The target is a carboxymuconolactone decarboxylase-like domain-containing protein from Euryarchaeota, and the sequence shown may be only one domain of it. The binder is a nanobody: a small single-domain antibody that meets its target through three loops, CDR1, CDR2 and CDR3, held on a framework. Every structure here, and every gain or loss in binding, is computed by a model that scores predicted interfaces; none of it is measured.

Target sequence: MAEKTVPGKTTREQFEERLAQIVEKGADLTAEEWMQSIEQEYGRVPLIFKRMGERPEVLISHLLYKGTVAQTSPLDPKYVELISLAVGAALKCPHCTGYHMQAALRMGASREEVLEVILLSGMISNSSVLANAYRIVDEKLERCIPCETERMAEPKGVPKKGVAARREVAKKEQRP

Starting nanobody, numbered straight along the chain: EVQLVESGGGLVQAGGSLRLSCVASGITISNTWMAWYRQPPGNERDWVATIKREYANYADSVKGRFTVSRDNAKNTLYLQMNSLEPEDTATYYCWDGWNLIWGQGTLVTVSS

What does the site on the target look like? It is mostly helical, with a loop crossing its middle. One end offers target residues W34 and L63, a greasy patch beside the acidic E41. The centre holds Q14, R18 and Q71. The far side runs from loop residues S73 to D76, past P77, to R106 and M107. In the starting model, CDR3 covers the greasy end and much of the centre, CDR1 lies near K9, Q14 and E17, and CDR2 reaches the far side.

The starting nanobody is the first baseline. Each step is compared with the baseline of the moment, and a variant replaces it only by outperforming it.

## Step 1: positions 55, 97 and 98

What happens when Y55→H in CDR2 is combined with G97→Q + W98→Y in CDR3?

Result: the variant performs level with the baseline in silico, so the baseline stays. Y55 packs on the target's D76 and P77, while H55 only grazes D76. Q97 trades a backbone hydrogen bond to Q71 for packing on it. Y98 loses T11 but keeps Q71, T72 and the backbone hydrogen bond to R18. Perhaps Y98 holds on because it is still aromatic.

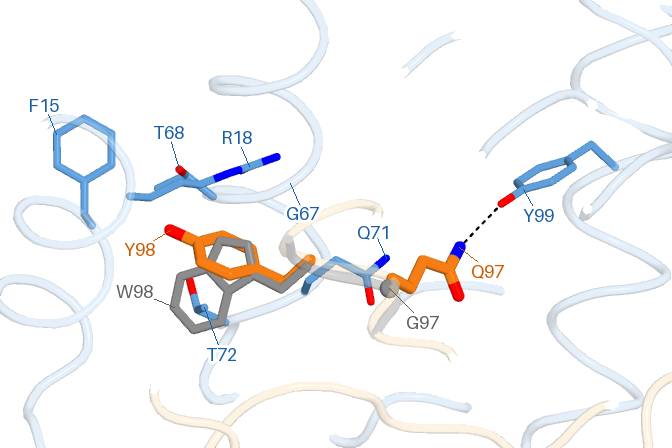
Close-up of swaps W98→Y and G97→Q near target residues R18, Q71 and T72, with the old side chains gray, the new ones orange and the target's residues blue. In every panel, a dashed line is a polar contact in that particular model; a bond that most other predictions lack is treated as absent in the text.

## Step 2: positions 33 and 53

Can CDR1 take W33→N while CDR2 takes R53→V?

Result: nothing separates this variant from the baseline in silico, and the baseline is unchanged. W33 packs on the target's Q71 and M107; N33 has only a backbone hydrogen bond to Q71. The side chain of R53 hydrogen-bonds to the backbone of S73 and L75, and V53, which is nonpolar, has no lasting contact. The model seems to count these losses as cheap, or as offset elsewhere.

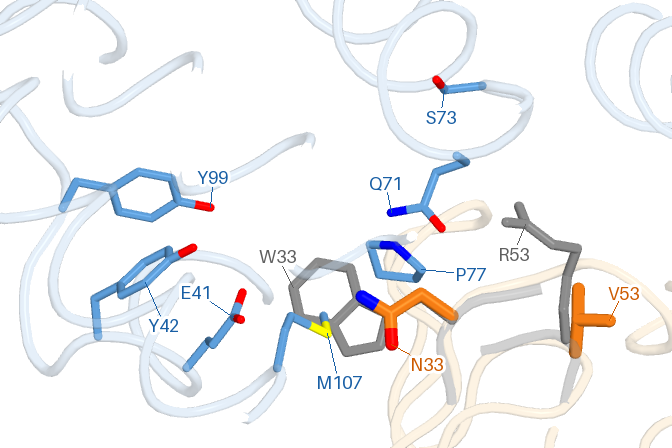
Close-up of swaps R53→V and W33→N near target residues Q71, S73, P77 and M107.

## Step 3: positions 27, 53 and 100

How does the design respond to I27→N in CDR1, R53→H in CDR2 and L100→Q in CDR3?

Result: it underperforms the baseline by a wide margin in silico, and the baseline stays. L100 packs on the target's W34 and L63, and its backbone hydrogen-bonds to S37. The model cannot place the variant reliably, so its new contacts are unknown. One likely factor is that Q100 brings a polar group to a greasy patch, but the three swaps are not separated.

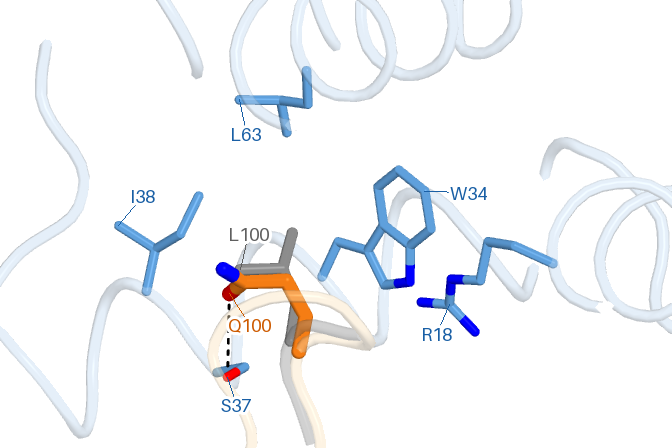
Close-up of swap L100→Q near target residues W34, S37 and L63.

## Step 4: positions 29, 100 and 101

What if the side chain at 100 stays greasy but grows, with L100→F + I101→Y in CDR3 and I29→V in CDR1?

Result: the variant underperforms in silico, and the baseline is kept. I29 and I101 touch the target only lightly, at Q14 and S37, whereas L100 packs firmly on W34 and L63. The variant has no dependable modelled position. The added bulk of F100 may be more than this patch accommodates, though Y101 is also larger and could share the blame.

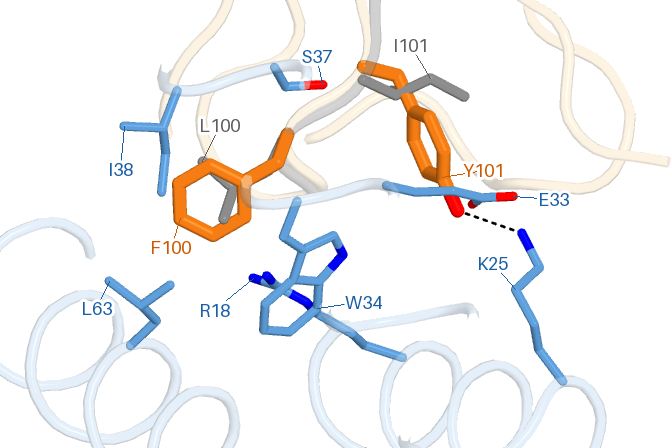
Close-up of swaps L100→F and I101→Y near target residues W34, S37 and L63.

## Step 5: positions 30, 31 and 57

What do S30→H + N31→L in CDR1 and N57→E in CDR2 do together?

Result: this combination falls far short of the baseline in silico, which remains in place. S30 sits against the target's G8 and hydrogen-bonds to K9 and Q14. N57 hydrogen-bonds to the backbone of L105 and R106 and packs on M107; N31 has no lasting contact. The variant's own contacts cannot be read. A charged E57 may suit the surface around M107 less well than neutral N57, but that is only one of three swaps.

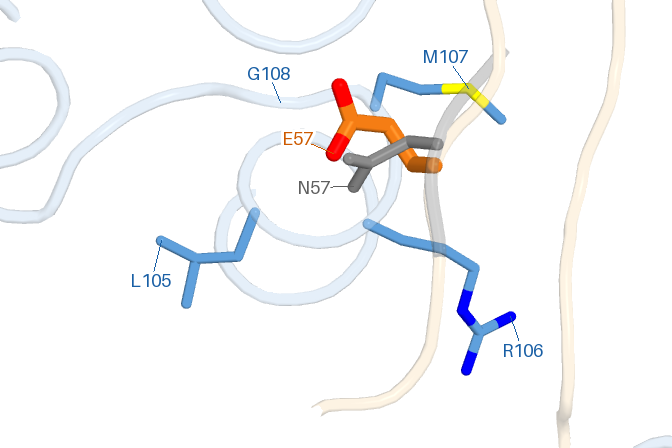
Close-up of swap N57→E near target residues L105, R106, M107 and G108.

## Step 6: positions 55, 95 and 100

Can the binder absorb Y55→N in CDR2 with W95→R + L100→N in CDR3?

Result: it underperforms heavily in silico, so the baseline carries on. Three packing residues change at once: Y55 on the target's D76 and P77, W95 on S37 and E41, and L100 on W34 and L63. No trustworthy placement exists for the replacements. Polar N100 is probably a poor partner for W34 and L63, yet the share of each swap is unknown.

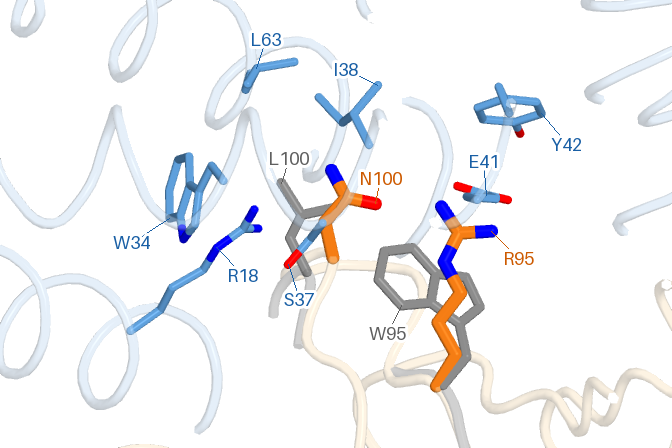
Close-up of swaps L100→N and W95→R, laid onto the earlier design's pose, near target residues W34, E41 and L63.

## Step 7: positions 30, 53 and 100

What follows from S30→E in CDR1, R53→Y in CDR2 and L100→A in CDR3?

Result: in silico the variant lands far below the baseline, which does not change. The old contacts at stake are S30 with G8, K9 and Q14, R53 with the backbone of S73 and L75, and L100 with W34 and L63. The new ones cannot be modelled with confidence. A100 is greasy but small, so it probably covers less of the patch; E30 and Y53 may contribute too.

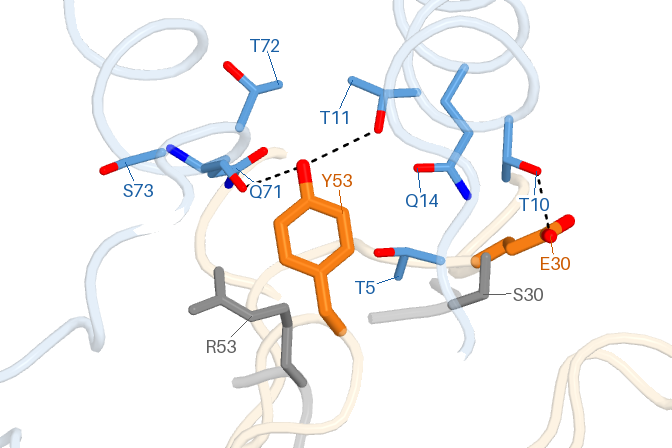
Close-up of swaps R53→Y and S30→E near target residues Q14, T72 and S73.

## Step 8: positions 31, 32 and 55

How much do N31→P + T32→Y in CDR1 matter when joined by Y55→N in CDR2?

Result: the trio underperforms by a large margin in silico, leaving the baseline as it is. N31 has no steady contact in the baseline and T32 only brushes the target's Q14, so the contacts do not explain a fall of this size. Y55 does pack on D76 and P77, and the smaller N55 may cover them less. The variant's placement is too uncertain to check.

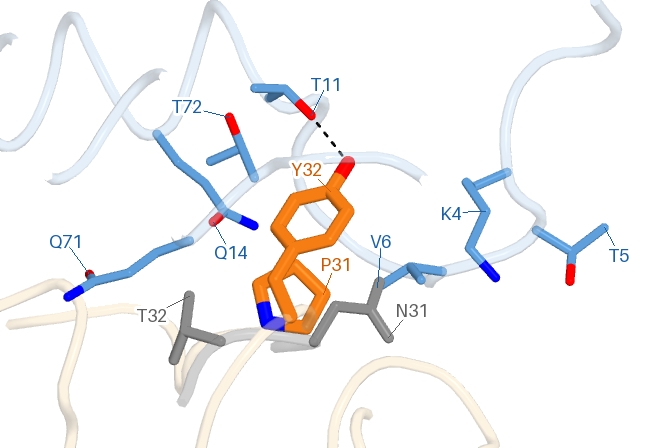
Close-up of swaps T32→Y and N31→P near target residues Q14, Q71 and T72.

## Step 9: positions 28, 53 and 57

Will the interface tolerate T28→V in CDR1 with R53→K + N57→R in CDR2?

Result: the variant underperforms severely in silico, and the baseline holds. T28 packs on the target's K9 and Q14 and hydrogen-bonds to E17, with further backbone hydrogen bonds. V28 has no polar group on its side chain, so the side chain's bond to E17 is probably lost. R57 also puts a positive charge near the target's R106. The model gives no firm position for any of the three, so none can be singled out.

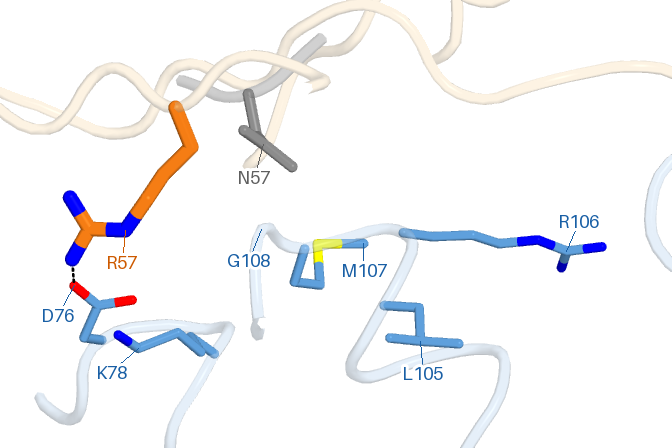
Close-up of swap N57→R near target residues L105, R106, M107 and G108.

## Step 10: positions 52 and 97

What changes when CDR2 takes K52→F and CDR3 takes G97→S?

Result: the pair outperforms the baseline in silico and becomes the new baseline. K52 hydrogen-bonds to the backbone of the target's A70 and packs on Q71 and P77; F52 gives up the bond but keeps the packing. S97 hydrogen-bonds to Q71, where G97 used its backbone. An uncharged aromatic ring plausibly suits P77 better than a lysine does, though S97 may also help.

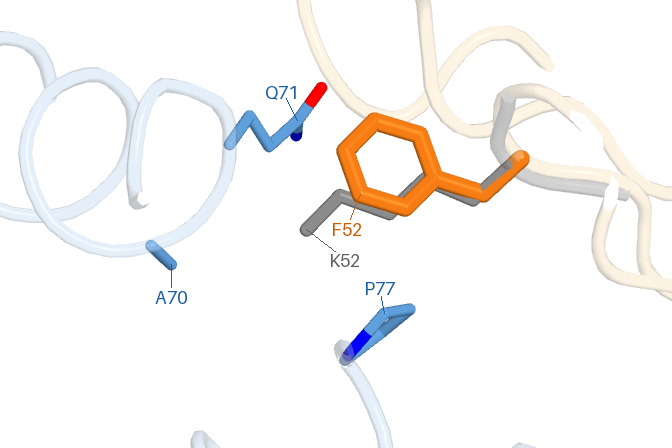
Close-up of swap K52→F near target residues A70, Q71 and P77.

## Step 11: positions 30, 33 and 101

With F52 and S97 in place, what do S30→T + W33→N in CDR1 and I101→L in CDR3 bring?

Result: the variant outperforms in silico, and all three swaps are carried forward. S30's side-chain hydrogen bond to the backbone of K9 gives way to a backbone hydrogen bond from T30 to Q14. W33 loses its packing on M107, and N33 makes only slight contact there and at Q71. L101 grazes S37, just as I101 does. Elsewhere, R53 now packs on P77 and W98 on T72. These modest changes do not clearly account for the gain.

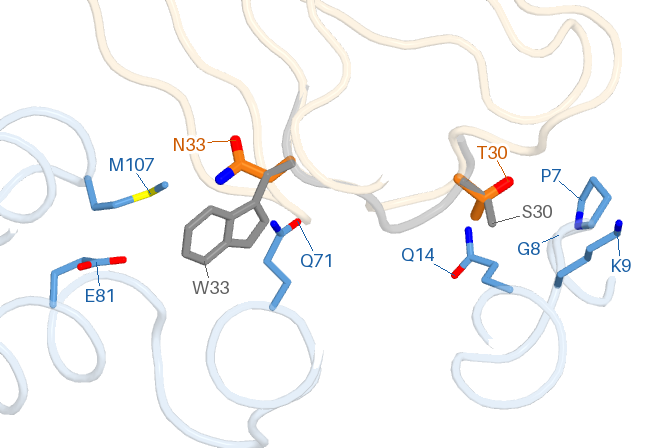
Close-up of swaps S30→T and W33→N near target residues G8, K9, Q14, Q71 and M107.

## Step 12: positions 52, 53 and 100

What if F52→R + R53→G in CDR2 meet L100→I in CDR3?

Result: a steep drop in silico, with the variant far underperforming the baseline, which stays. F52 packs on the target's Q71, P77 and M107, while R52 keeps only P77. G53 loses every contact R53 makes, and neighbouring Y55 lets go of D76 and P77. I100 keeps all of L100's contacts, so the visible damage is in CDR2. Charged R52 is probably a worse match for M107 than F52.

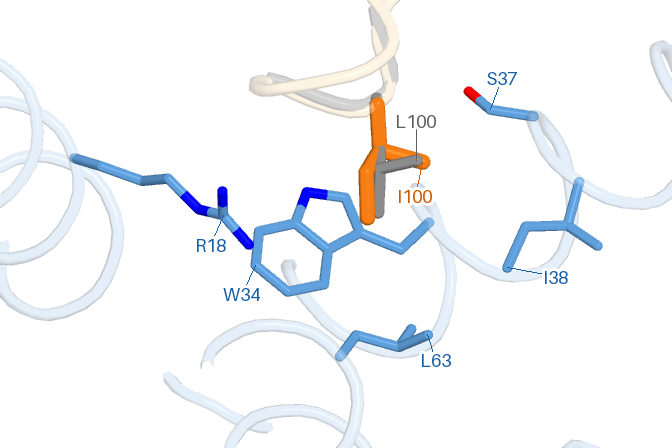
Close-up of swap L100→I near target residues W34, S37 and L63.

## Step 13: positions 33 and 55

Do two lysines, N33→K in CDR1 and Y55→K in CDR2, shift the balance?

Result: no real difference from the baseline appears in silico, so the baseline remains. K33 adds a backbone hydrogen bond to the target's Q71. Y55 hydrogen-bonds to D76 and packs on it and P77, whereas K55 only skims D76 and M107. N57 regains packing on M107. K55's positive charge near acidic D76 may partly repay the lost packing.

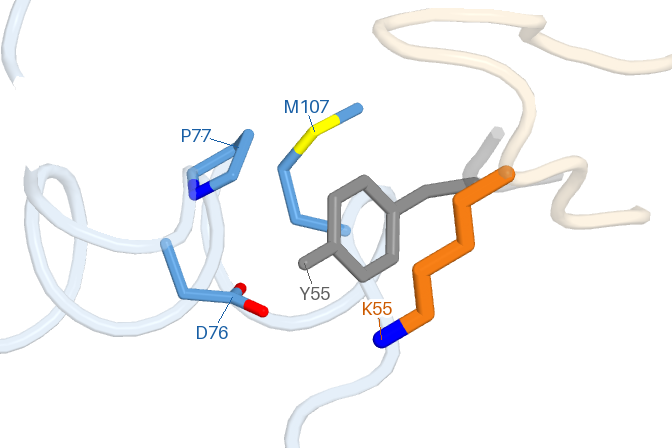
Close-up of swap Y55→K near target residues D76, P77 and M107.

## Step 14: positions 26, 30 and 95

How do G26→H + T30→Q in CDR1 combine with W95→E in CDR3?

Result: the variant underperforms in silico, and the baseline is retained. The CDR1 contacts look sound: H26 has a backbone hydrogen bond to the target's Q21, and Q30 keeps the one to Q14 while packing on G8. W95, however, packs on S37 and E41, and E95 sets a negative charge close to E41's own. That repulsion, with the loss of a large aromatic surface, is the likeliest cause.

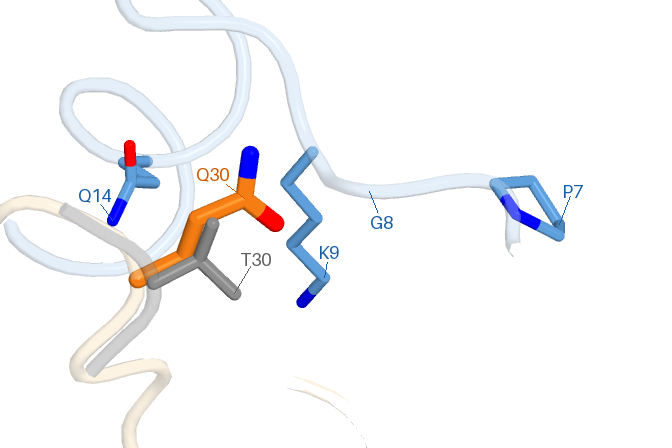
Close-up of swap T30→Q near target residues G8, K9 and Q14.

## Step 15: positions 30, 53 and 98

What do T30→N in CDR1, R53→L in CDR2 and W98→M in CDR3 do to the design?

Result: together they underperform the baseline in silico and are not kept. N30 actually gains contacts, with G8 and the backbone of K9. L53 loses all of R53's, and Y55 lets go of D76. W98 packs across F15, R18, G67, T68, Q71 and T72, but M98 reaches only R18 and Q71. M98 lacks the broad aromatic surface of W98, which may explain part of the loss.

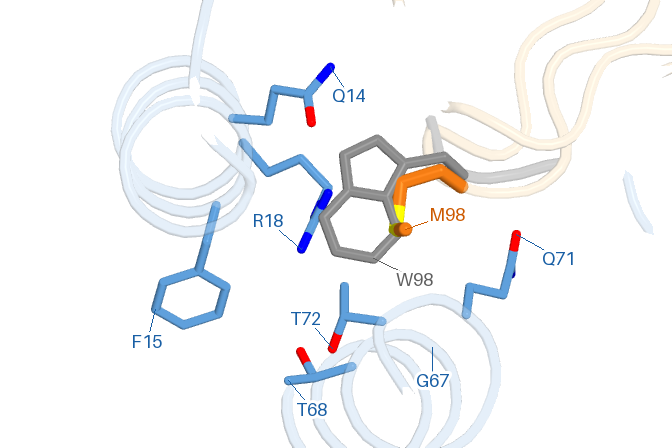
Close-up of swap W98→M near target residues F15, R18, T68, Q71 and T72.

## Step 16: positions 32, 97 and 101

What happens with T32→R in CDR1 and S97→N + L101→I in CDR3?

Result: the variant outperforms the baseline in silico and takes its place. T32 barely meets the target's Q14, whereas R32 packs on it, hydrogen-bonds to it and also hydrogen-bonds to the backbone of Q71. N97 keeps the backbone hydrogen bond to Q71 but drops a second one, and I101 still only grazes S37. The longer, polar R32 is the likeliest source of the gain, though the swaps are not tested apart.

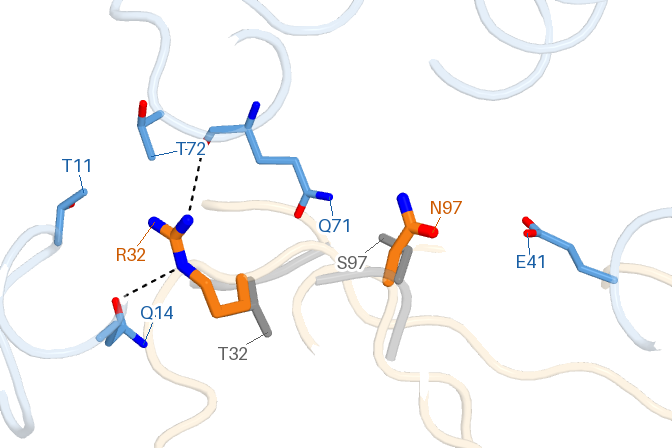
Close-up of swaps T32→R and S97→N near target residues Q14, Q71 and T72.

## What this target wants from a binder

This last baseline is the best design overall. It differs from the start by S30→T, T32→R, W33→N, K52→F and G97→N, and it outperforms the start by a wide margin in silico. The model is moderately confident in its interface.

Final nanobody: EVQLVESGGGLVQAGGSLRLSCVASGITITNRNMAWYRQPPGNERDWVATIFREYANYADSVKGRFTVSRDNAKNTLYLQMNSLEPEDTATYYCWDNWNLIWGQGTLVTVSS

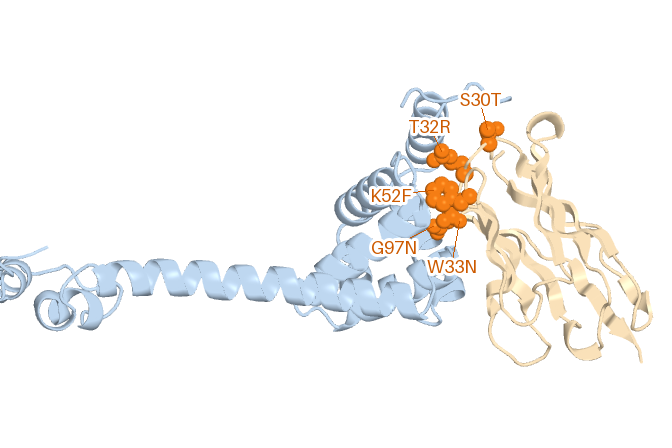
The whole final complex, with the target pale blue, the binder pale orange and the side chains that differ from the start shown as orange spheres.

In CDR3, the predictions favor keeping L100 against the target's W34 and L63: polar, smaller and bulkier replacements all sit in losing combinations. Even I100 does, though it keeps its contacts and CDR2 is the likelier culprit there. W95, beside S37 and E41, is best left aromatic, since both charged replacements come with losses. Position 98 wants a broad aromatic side chain near R18, Q71 and T72; Y98 holds level, while M98 appears in a weaker variant. Position 97 accepts small polar residues beside Q71.

In CDR2, an uncharged aromatic at 52 looks well suited to Q71, P77 and M107. N57 is worth keeping, because both charged swaps fall in failing groups. Positions 53 and 55 are less clear: V53, H55 and K55 each appear in variants that hold level, despite weaker contacts.

In CDR1, the predictions favor T28 near E17 and a long polar R32 reaching Q14 and Q71, while position 33 does not need its tryptophan. T30 belongs to a winning combination, but its own share is unknown.

What should be avoided? Chiefly polar groups against W34 and L63, and negative charge beside E41. Most swaps are tried in groups, so these are leanings to test one at a time, not settled rules.